# Shaping a nanobody against a ribonucleotide reductase activating protein

The target was the activating protein of a class III (anaerobic) ribonucleotide reductase from Halanaerobiales. Its binding site was mostly loops, with a helical stretch alongside.

Target sequence: MKLAGLQKTSVIDFPDQISAVVFTQGCNFYCPYCHNSQLIPLKLPPGKESMPEKYFFDFLKTRKNLLDGVTITGGEPLLQPDLKEFMLKIKNDYELLLKLDSNAANPKKLKELIEADLIDYLAVDIKFSWANYGKLAPNDLISKIKKSAALIIDSDLDYELRTTVVPGLHDKAEIEKIAQQIEGADKFFIQNFRPINTLDPDLRKQRSFAPSELEEFKITAEKYLENVEIRD

Starting nanobody: EVQLVESGGGLVQPGRSLTLSCAASGFTSGDKFTGWYRQAPGKQRELVAAIYGSDIEYADSVKGRFTISRDNAKNSIYLQMNSLRPEDTALYYCAAGGRRGGVRKIYWGQGTQVTVSS

Co-folded model of the target and the binder:
């Protein structure tokens, strides 16, 4: 595991749980609105080293009776070849719940983790409608994300699908297309864009959506989905 | 019922200091988590500082400038904010709780505004 960071305590990242948040290095997407652009490179920045796994597990040992779980996020955790073994150790040796954040561009590995009962909560970004996903990803990755979405929707997992909505990239029509494509999903979050630490510096000048605009998106998505919530 | 009330926010010039206070009522010694979160305009709520058990954690953006403390006798949590910057402008929330008999609860205050402006 290439571990780029640790937040020791979070009450906001894992629903209804107190968790540590561990950040992996490397991502296969170059989202212009990425807030963790330093995590996109596959290698850590010059002069920075991966957090030793021993340090992380020694930390968990001190927090075993205080934490409910671990949130694994970062760039893209599914890029880590030893992710399954890392998750197994957390669950078996420390008896903690696991939340996984992912862009879900690897349905084979995702299915493997699901079948191993390693995921207690899954959060997946659906960034655009399938027709507009070409702005971020080639067609072979788009088909993989579609497969992952279907796998997740058909699963018994506790999960959320979420879209970060960005002025100029998302409008009401785009939200409607996304909602149609994930029809049957148990939970969908509309997450407001933040103009801070974005990969594209021009987006640092962009506004966020107003609460009334987010409510319009929620109403639109509710035509197709029963459980839509806003993260502002 | 647990209640959290923040105070001490206001308008301050860059480079100055503020102390935020959070008065907690209805808490027990079993509530091991106390912390400060903030939300600036156009941003999500983010951690500023937390005490959990014996550990203290700070956001990287505030390390060396902010200090969290807890007064158990008064059931109060404090955030000392030194060398304030315009980017520290936010609504600051107190959060507290933990596990009580297998039931986990985290409580939030209503927030206090801090504005750093020349």
């Amino acid at each position: 595991m290439k571990l780029a960071g640790l937040q020791k305590t979070s009450v906001i990242d894992f629903p209804d749980q107190i968790s540590a948040v561990v950040f992996t290095q490397g991502c296969n997407f170059y989202c212009p609105y990425c807030h963790n652009s330093q995590l996109i490179p596959l290698k850590l920045p010059p002069g920075k080293e991966s957090m030793p796994e021993k340090y992380f597990f020694d930390f968990l040992k001190t927090r075993k009776n205080l934490l409910d779980g671990v949130t694994i996020t970062g760039g893209e955790p599914l890029l880590q070849p030893d992710l399954k073994e890392f998750m197994l150790k957390i669950k078996n040796d420390y008896e903690l719940l696991l939340k996984l954040d992912s862009n879900a561009a690897n349905p084979k590995k995702l299915k493997e983790l699901i079948e191993a009962d390693l995921i207690d909560y899954l959060a997946v970004d659906i960034k655009f409608s399938w027709a507009n996903y070409g702005k971020l990803a080639p067609n072979d990755l788009i088909s993989k994300i579609k497969k992952s979405a279907a796998l997740i929707i058909d699963s018994d997992l506790d999960y959320e699908l979420r879209t970060t909505v960005v002025p100029g990239l998302h409008d009401k029509a785009e939200i409607e297309k996304i909602a149609q494509q994930i029809e049957g999903a148990d939970k969908f979050f509309i997450q407001n864009f933040r103009p801070i630490n974005t990969l594209d510096p021009d987006l640092r000048k962009q506004r966020s959506f107003a609460p009334s605009e987010l409510e319009e998106f929620k109403i639109t998505a509710e035509k197709y989905l029963e459980n839509v919530e806003i993260r502002d | 019922e647990v209640q959290l009330v923040e105070s001490g926010g206001g308008l301050v010039q860059p480079g100055r200091s503020l102390t935020l206070s959070c008065a907690a009522s209805g808490f027990t010694s079993g509530d091991k988590f106390t912390g400060w979160y903030r939300q600036a305009p156009g941003k999500q709520r983010e951690l500023v500082a937390a005490i959990y058990g014996s550990d203290i954690e700070y956001a990287d953006s505030v390390k060396g400038r902010f200090t969290i403390s807890r007064d158990n006798a008064k059931n109060s949590i404090y955030l000392q904010m030194n060398s304030l910057r315009p980017e520290d402008t936010a609504l600051y929330y107190c959060a507290a709780g933990g596990r009580r008999g297998g039931v986990r609860k985290i409580y939030w205050g209503q927030g206090t505004q801090v504005t750093v402006s020349s």

Residues are numbered sequentially along each chain, not by an antibody scheme. The site combined hydrophobic Val11, Ile12, Ile18 and Leu66 with polar Thr9 and charged Arg63 and Asp68. The nanobody met it with its framework and all three binding loops, CDR1 to CDR3.

Every structure and change in binding described here was predicted, not measured. Each mutant was built on, and compared with, the best design so far, called the working design.

## 1. Positions 33, 52 and 98

With tyrosine in place of Phe33, aspartate in place of Tyr52 and alanine in place of Gly98, the modelled complex seemed more loosely bound. Phe33 had rested against the target's Thr9 and Val11, while Tyr52 had reached Ile18 and hydrogen-bonded to the Leu66 backbone. Aspartate may have suited that greasy patch poorly, but no reliable pose emerged to show it.

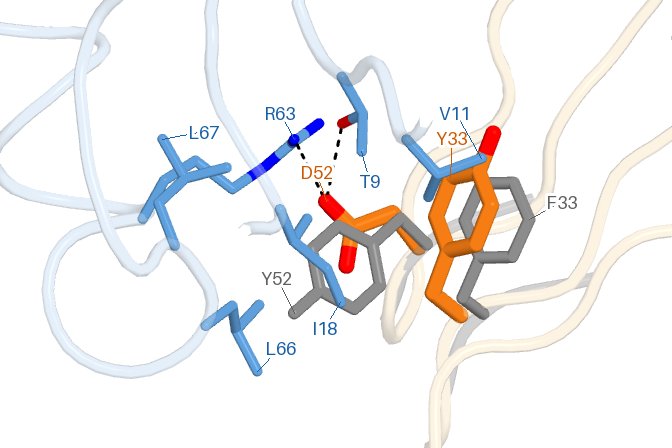
Aspartate in place of Tyr52 and tyrosine in place of Phe33, with old side chains gray, new ones orange and target residues, including Val11, Ile18 and Leu66, blue. Throughout, dashed lines are the polar contacts of just the one model drawn; some don't hold up in repeat predictions, and the text doesn't count them.

## 2. Positions 52, 57 and 97

The mutant with alanine in place of Tyr52, aspartate in place of Glu57 and lysine in place of Gly97 was predicted to be a far weaker binder. It removed the Tyr52 ring and shortened Glu57, which had hydrogen-bonded to the target backbone at Lys8 and Thr9. Its placement was uncertain, and no single substitution could be blamed.

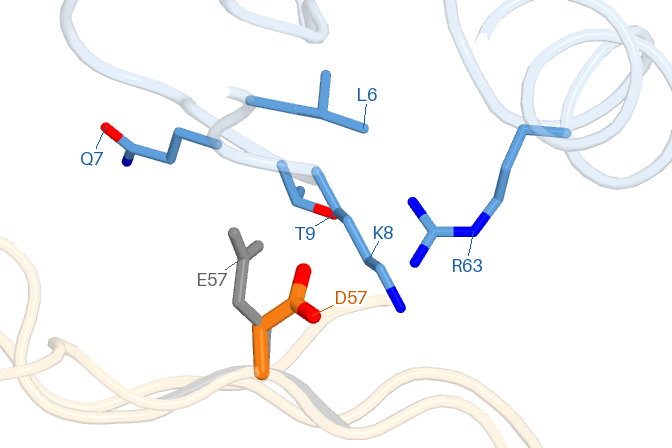
Aspartate in place of Glu57, laid onto the earlier pose beside target Gln7, Lys8 and Thr9.

## 3. Position 32

Bearing tyrosine in place of Lys32, the nanobody was expected to bind less strongly. This CDR1 lysine had leaned on the target's Leu66. The mutant could not be placed reliably, leaving the loss unexplained.

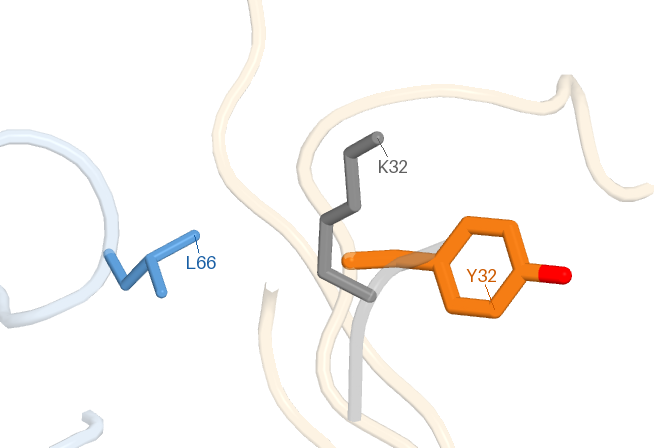
Tyrosine in place of Lys32, near target Leu66.

## 4. Positions 32, 33 and 100

With tyrosine in place of both Lys32 and Phe33, and isoleucine in place of Arg100, the modelled complex seemed more tightly bound. This became the working design.

Tyr33 kept the old ring's contacts with target Thr9 and Val11 and added Leu66, while neither Tyr32 nor Ile100 touched the target steadily. The pose shifted, costing Tyr52 its backbone hydrogen bond and its contacts with target Thr9 and Ile18. Since Tyr32 alone had hurt, the gain presumably needed one or both of its companions.

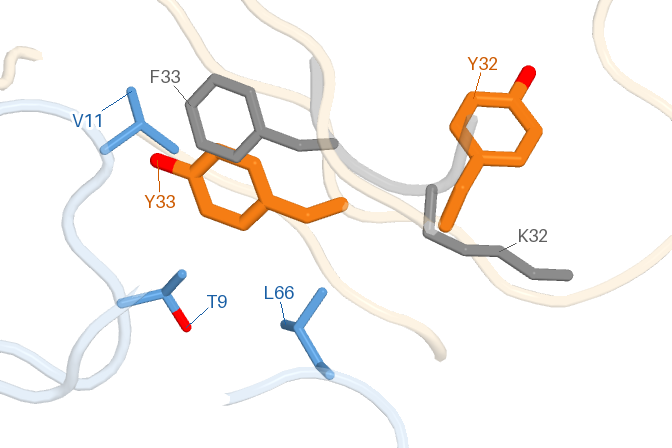
Tyrosines in place of Lys32 and Phe33, with target Thr9, Val11 and Leu66.

## 5. Position 33

The mutant with leucine in place of Tyr33 was computed to be a roughly equivalent binder. Leucine held on to target Thr9 and Leu66 but lost Val11, suggesting that a smaller hydrophobic side chain could do much of the ring's job. The working design kept tyrosine.

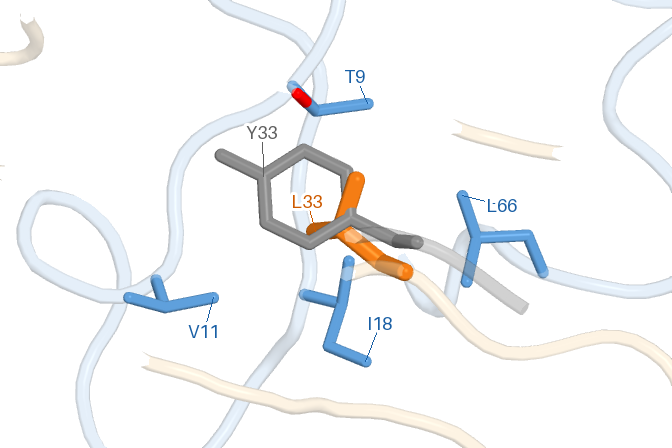
Leucine in place of Tyr33, among target Thr9, Val11, Ile18 and Leu66.

## 6. Positions 33, 99 and 105

Bearing asparagine in place of Tyr33, glutamine in place of Arg99 and tryptophan in place of Lys105, the nanobody was predicted to bind far less strongly. Arg99 and Lys105 had only grazed the target, whereas Tyr33 had covered a largely hydrophobic patch. Small, polar asparagine was thus a plausible culprit, though there was no dependable pose to check.

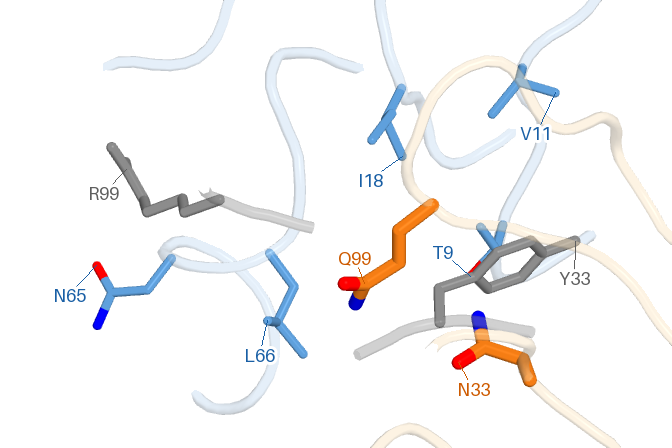
Asparagine in place of Tyr33 and glutamine in place of Arg99, near target Val11, Asn65 and Leu66.

## 7. Position 52

With arginine in place of Tyr52, the modelled complex seemed more loosely bound. This CDR2 tyrosine had lain against target Arg63 and Leu66. Arginine made a salt bridge to Asp68 and hydrogen bonds to the Asn65 and Leu66 backbone, but the pose moved. The binder's Asp55 lost its salt bridge to Arg63, and its Tyr37 left Ile12. The new polar contacts apparently did not repay those losses.

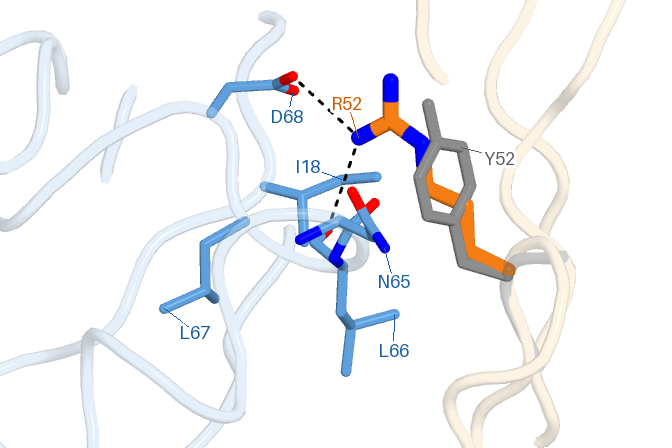
Arginine in place of Tyr52, with the old binder laid onto the new pose near target Asn65, Leu66 and Asp68.

## 8. Position 98

The mutant with valine in place of Gly98 was predicted to be a stronger binder and became the working design. Glycine had brushed target Ile18, and valine made no steady contact. However, the binder's Tyr33 and Tyr52 both gained Ile18, giving up Leu66 and Arg63 respectively, and Tyr52 recovered its hydrogen bond to the Leu66 backbone. Branched valine restricts backbone motion, so it may have helped indirectly by shaping CDR3.

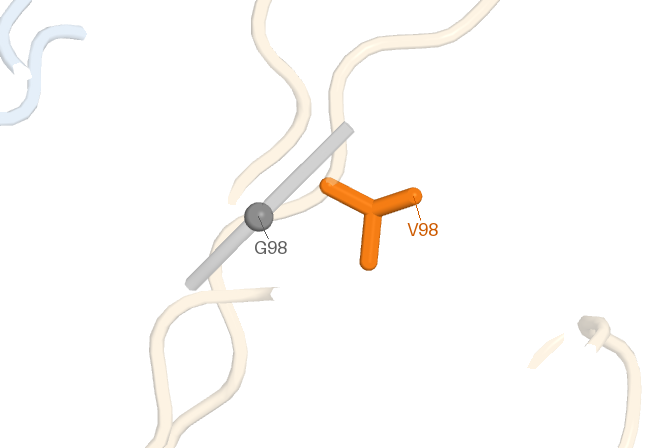
Valine in place of Gly98, with no target residue close enough to draw.

## 9. Positions 52, 97 and 104

Bearing alanine in place of Tyr52, lysine in place of Gly97 and glutamate in place of Arg104, the nanobody was expected to bind far less strongly. Arg104 had formed a salt bridge with target Asp68, and glutamate put a like charge there instead. Lys97 picked up that bridge, but Ala52 reached only target Asn65, and the shifted pose broke the hydrogen bond from the binder's Tyr37 to the Val11 backbone.

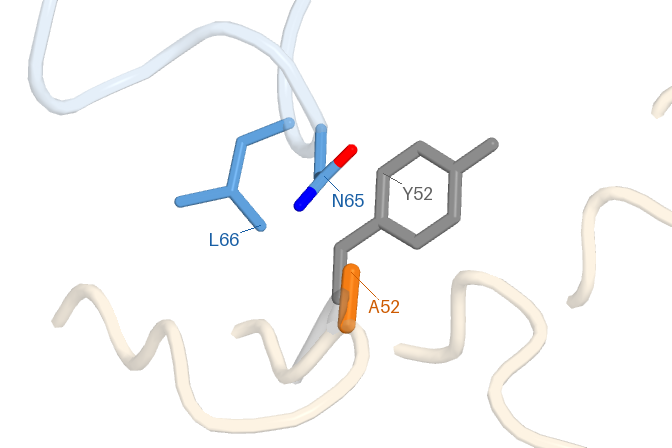
Alanine in place of Tyr52, with the old binder laid onto the new pose near target Asn65 and Leu66.

## 10. Positions 57, 99 and 104

With histidine in place of Glu57, phenylalanine in place of Arg99 and aspartate in place of Arg104, the modelled complex seemed much more loosely bound. Both arginines had paired with target Asp68, and Glu57 had hydrogen-bonded to Lys8 and Thr9. No trustworthy pose emerged, but lost charge pairing was a likely contributor.

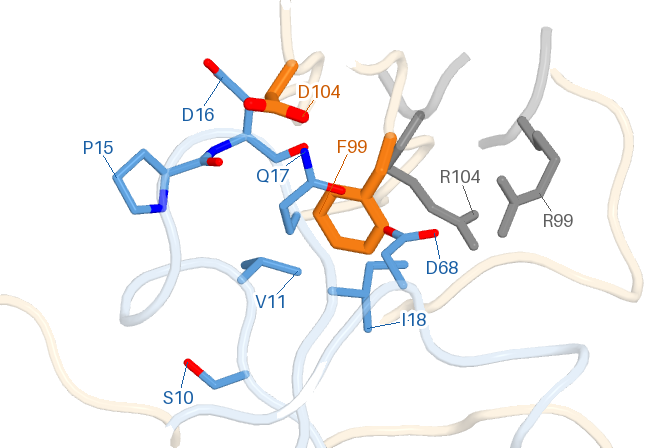
Aspartate in place of Arg104 and phenylalanine in place of Arg99, laid onto the earlier pose near target Asp16, Ile18 and Asp68.

## 11. Positions 52, 97 and 105

The mutant with glutamate in place of Tyr52, lysine in place of Gly97 and arginine in place of Lys105 was computed to be a far weaker binder. Tyr52 and Gly97 had both bordered target Ile18, where burying a charge would probably be costly. The new contacts could not be established.

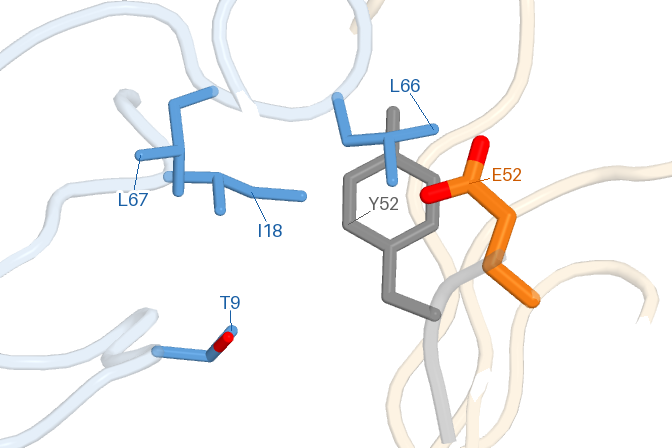
Glutamate in place of Tyr52, beside target Thr9, Ile18 and Leu66.

## 12. Positions 33, 52 and 57

Bearing histidine in place of Tyr33, arginine in place of Tyr52 and aspartate in place of Glu57, the nanobody was predicted to bind far less strongly. Both tyrosines covering target Ile18 gave way to more polar residues, and the pose became uncertain. Arg52 had already hurt on its own, so it probably contributed.

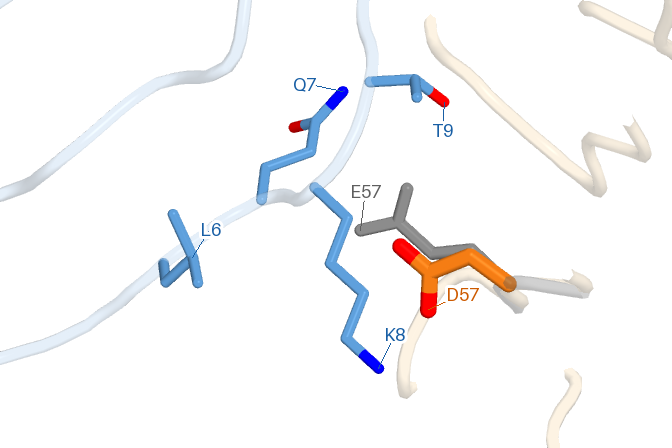
Aspartate in place of Glu57, laid onto the earlier pose along target Leu6 to Thr9.

## 13. Positions 52, 57 and 104

With phenylalanine in place of both Tyr52 and Glu57, and tryptophan in place of Arg104, the modelled complex seemed much more loosely bound. All three original residues had hydrogen-bonded to the target backbone, and Arg104 had also paired with Asp68. Aromatic bulk apparently could not replace that polar chemistry, although the mutant's contacts remained unresolved.

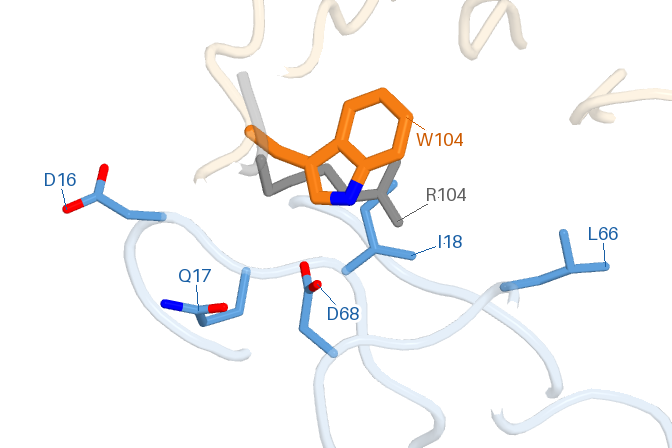
Tryptophan in place of Arg104, near target Ile18, Leu66 and Asp68.

## 14. Position 97

The mutant with tyrosine in place of Gly97 was predicted to be a far weaker binder. Where glycine had skimmed target Ile18, tyrosine pressed against it and hydrogen-bonded to Asp68. But the binder's Tyr52 lost Ile18 and its backbone hydrogen bond, and Arg99 lost its salt bridge. The large ring seemed to crowd out more valuable interactions.

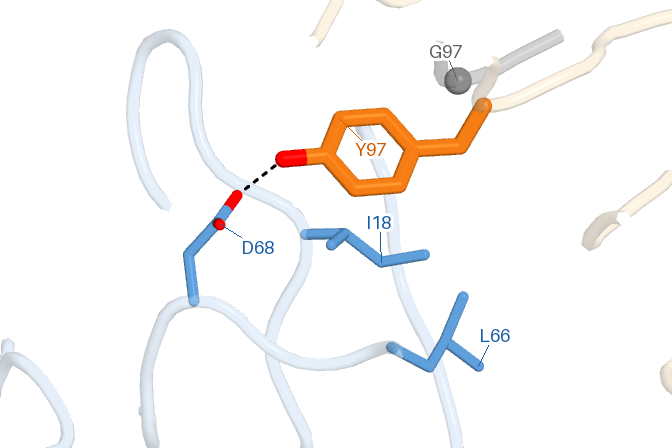
Tyrosine in place of Gly97, with target Ile18, Leu66 and Asp68.

## 15. Positions 57, 97 and 101

Bearing aspartate in place of Glu57, alanine in place of Gly97 and aspartate in place of Gly101, the nanobody was expected to bind more strongly. All three entered the working design.

Asp57 traded glutamate's hydrogen bonds for a salt bridge with target Arg63, Ala97 settled against Ile18, and Asp101 made no steady contact. Tyr52 again lost Ile18 and its hydrogen bond, so those losses alone could not explain the previous mutant's fall. Here Arg99 kept its salt bridge. No single substitution could be credited.

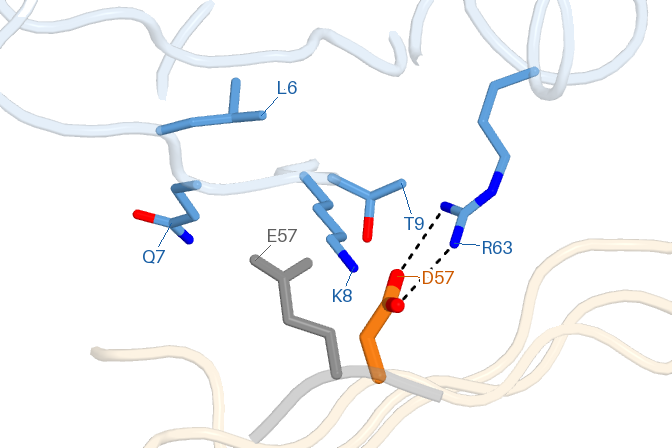
Aspartate in place of Glu57, near target Lys8, Thr9 and Arg63.

## 16. Position 57

With asparagine in place of Asp57, the modelled complex seemed more tightly bound, and the substitution was kept. The neutral amide gave up target Lys8 and the Arg63 salt bridge to sit against Thr9. The binder's Tyr52 regained Ile18, and its Asp55 reached Leu66. With Asp55 also pairing with Arg63, a second acid may have been worth less than a closer CDR2 fit.

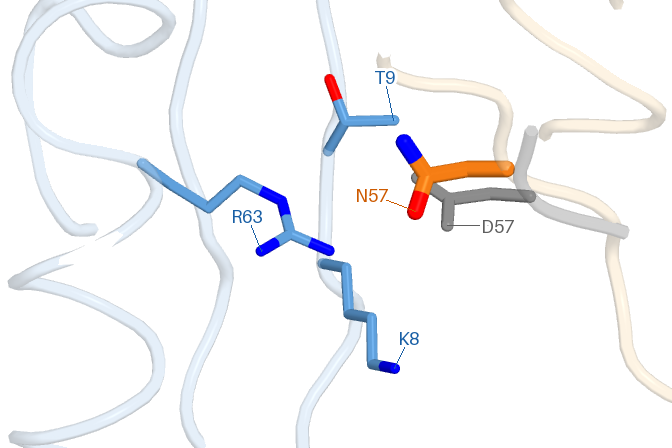
Asparagine in place of Asp57, beside target Lys8, Thr9 and Arg63.

## The resulting design

Mutant 16 was the best overall, predicted to bind far more strongly than the start. It carried Tyr32, Tyr33, Asn57, Ala97, Val98, Ile100 and Asp101, and its interface was modelled with confidence.

Final sequence: EVQLVESGGGLVQPGRSLTLSCAASGFTSGDYYTGWYRQAPGKQRELVAAIYGSDINYADSVKGRFTISRDNAKNSIYLQMNSLRPEDTALYYCAAAVRIDGVRKIYWGQGTQVTVSS

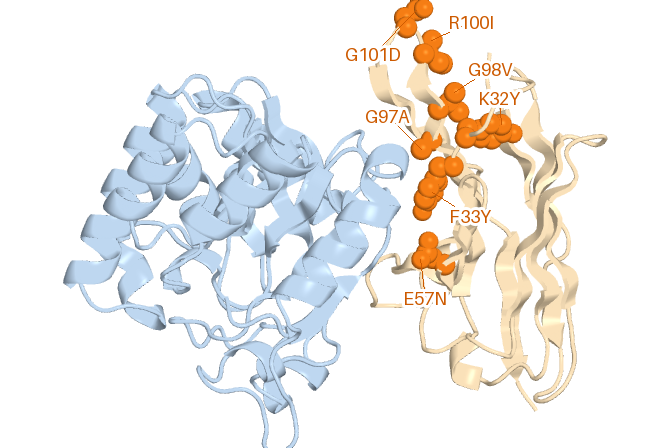
The whole final complex, with the target pale blue, the binder pale orange and side chains that differ from the start as orange spheres.

## What this target wants

The predictions favored hydrophobic cover flanked by matched charges. The binder's Tyr33 and Tyr52 together covered target Val11, Ile18 and Leu66, with leucine about as good at 33 when tried. Framework Tyr37 and Trp108, never varied, held target Val11 and Ile12. Around them, the binder's Arg99 and Arg104 paired with Asp68, and its Asp55 with Arg63.

Elsewhere on the binder, the best predicted combination had neutral asparagine at 57, small alanine at 97 and valine at 98. The predictions argued against bulk at 97 and arginine at 52, even though both made new contacts. Less certainly, because these came only in combinations, they disfavored small or acidic residues at 52, asparagine or histidine at 33, and replacing the arginines that faced target Asp68.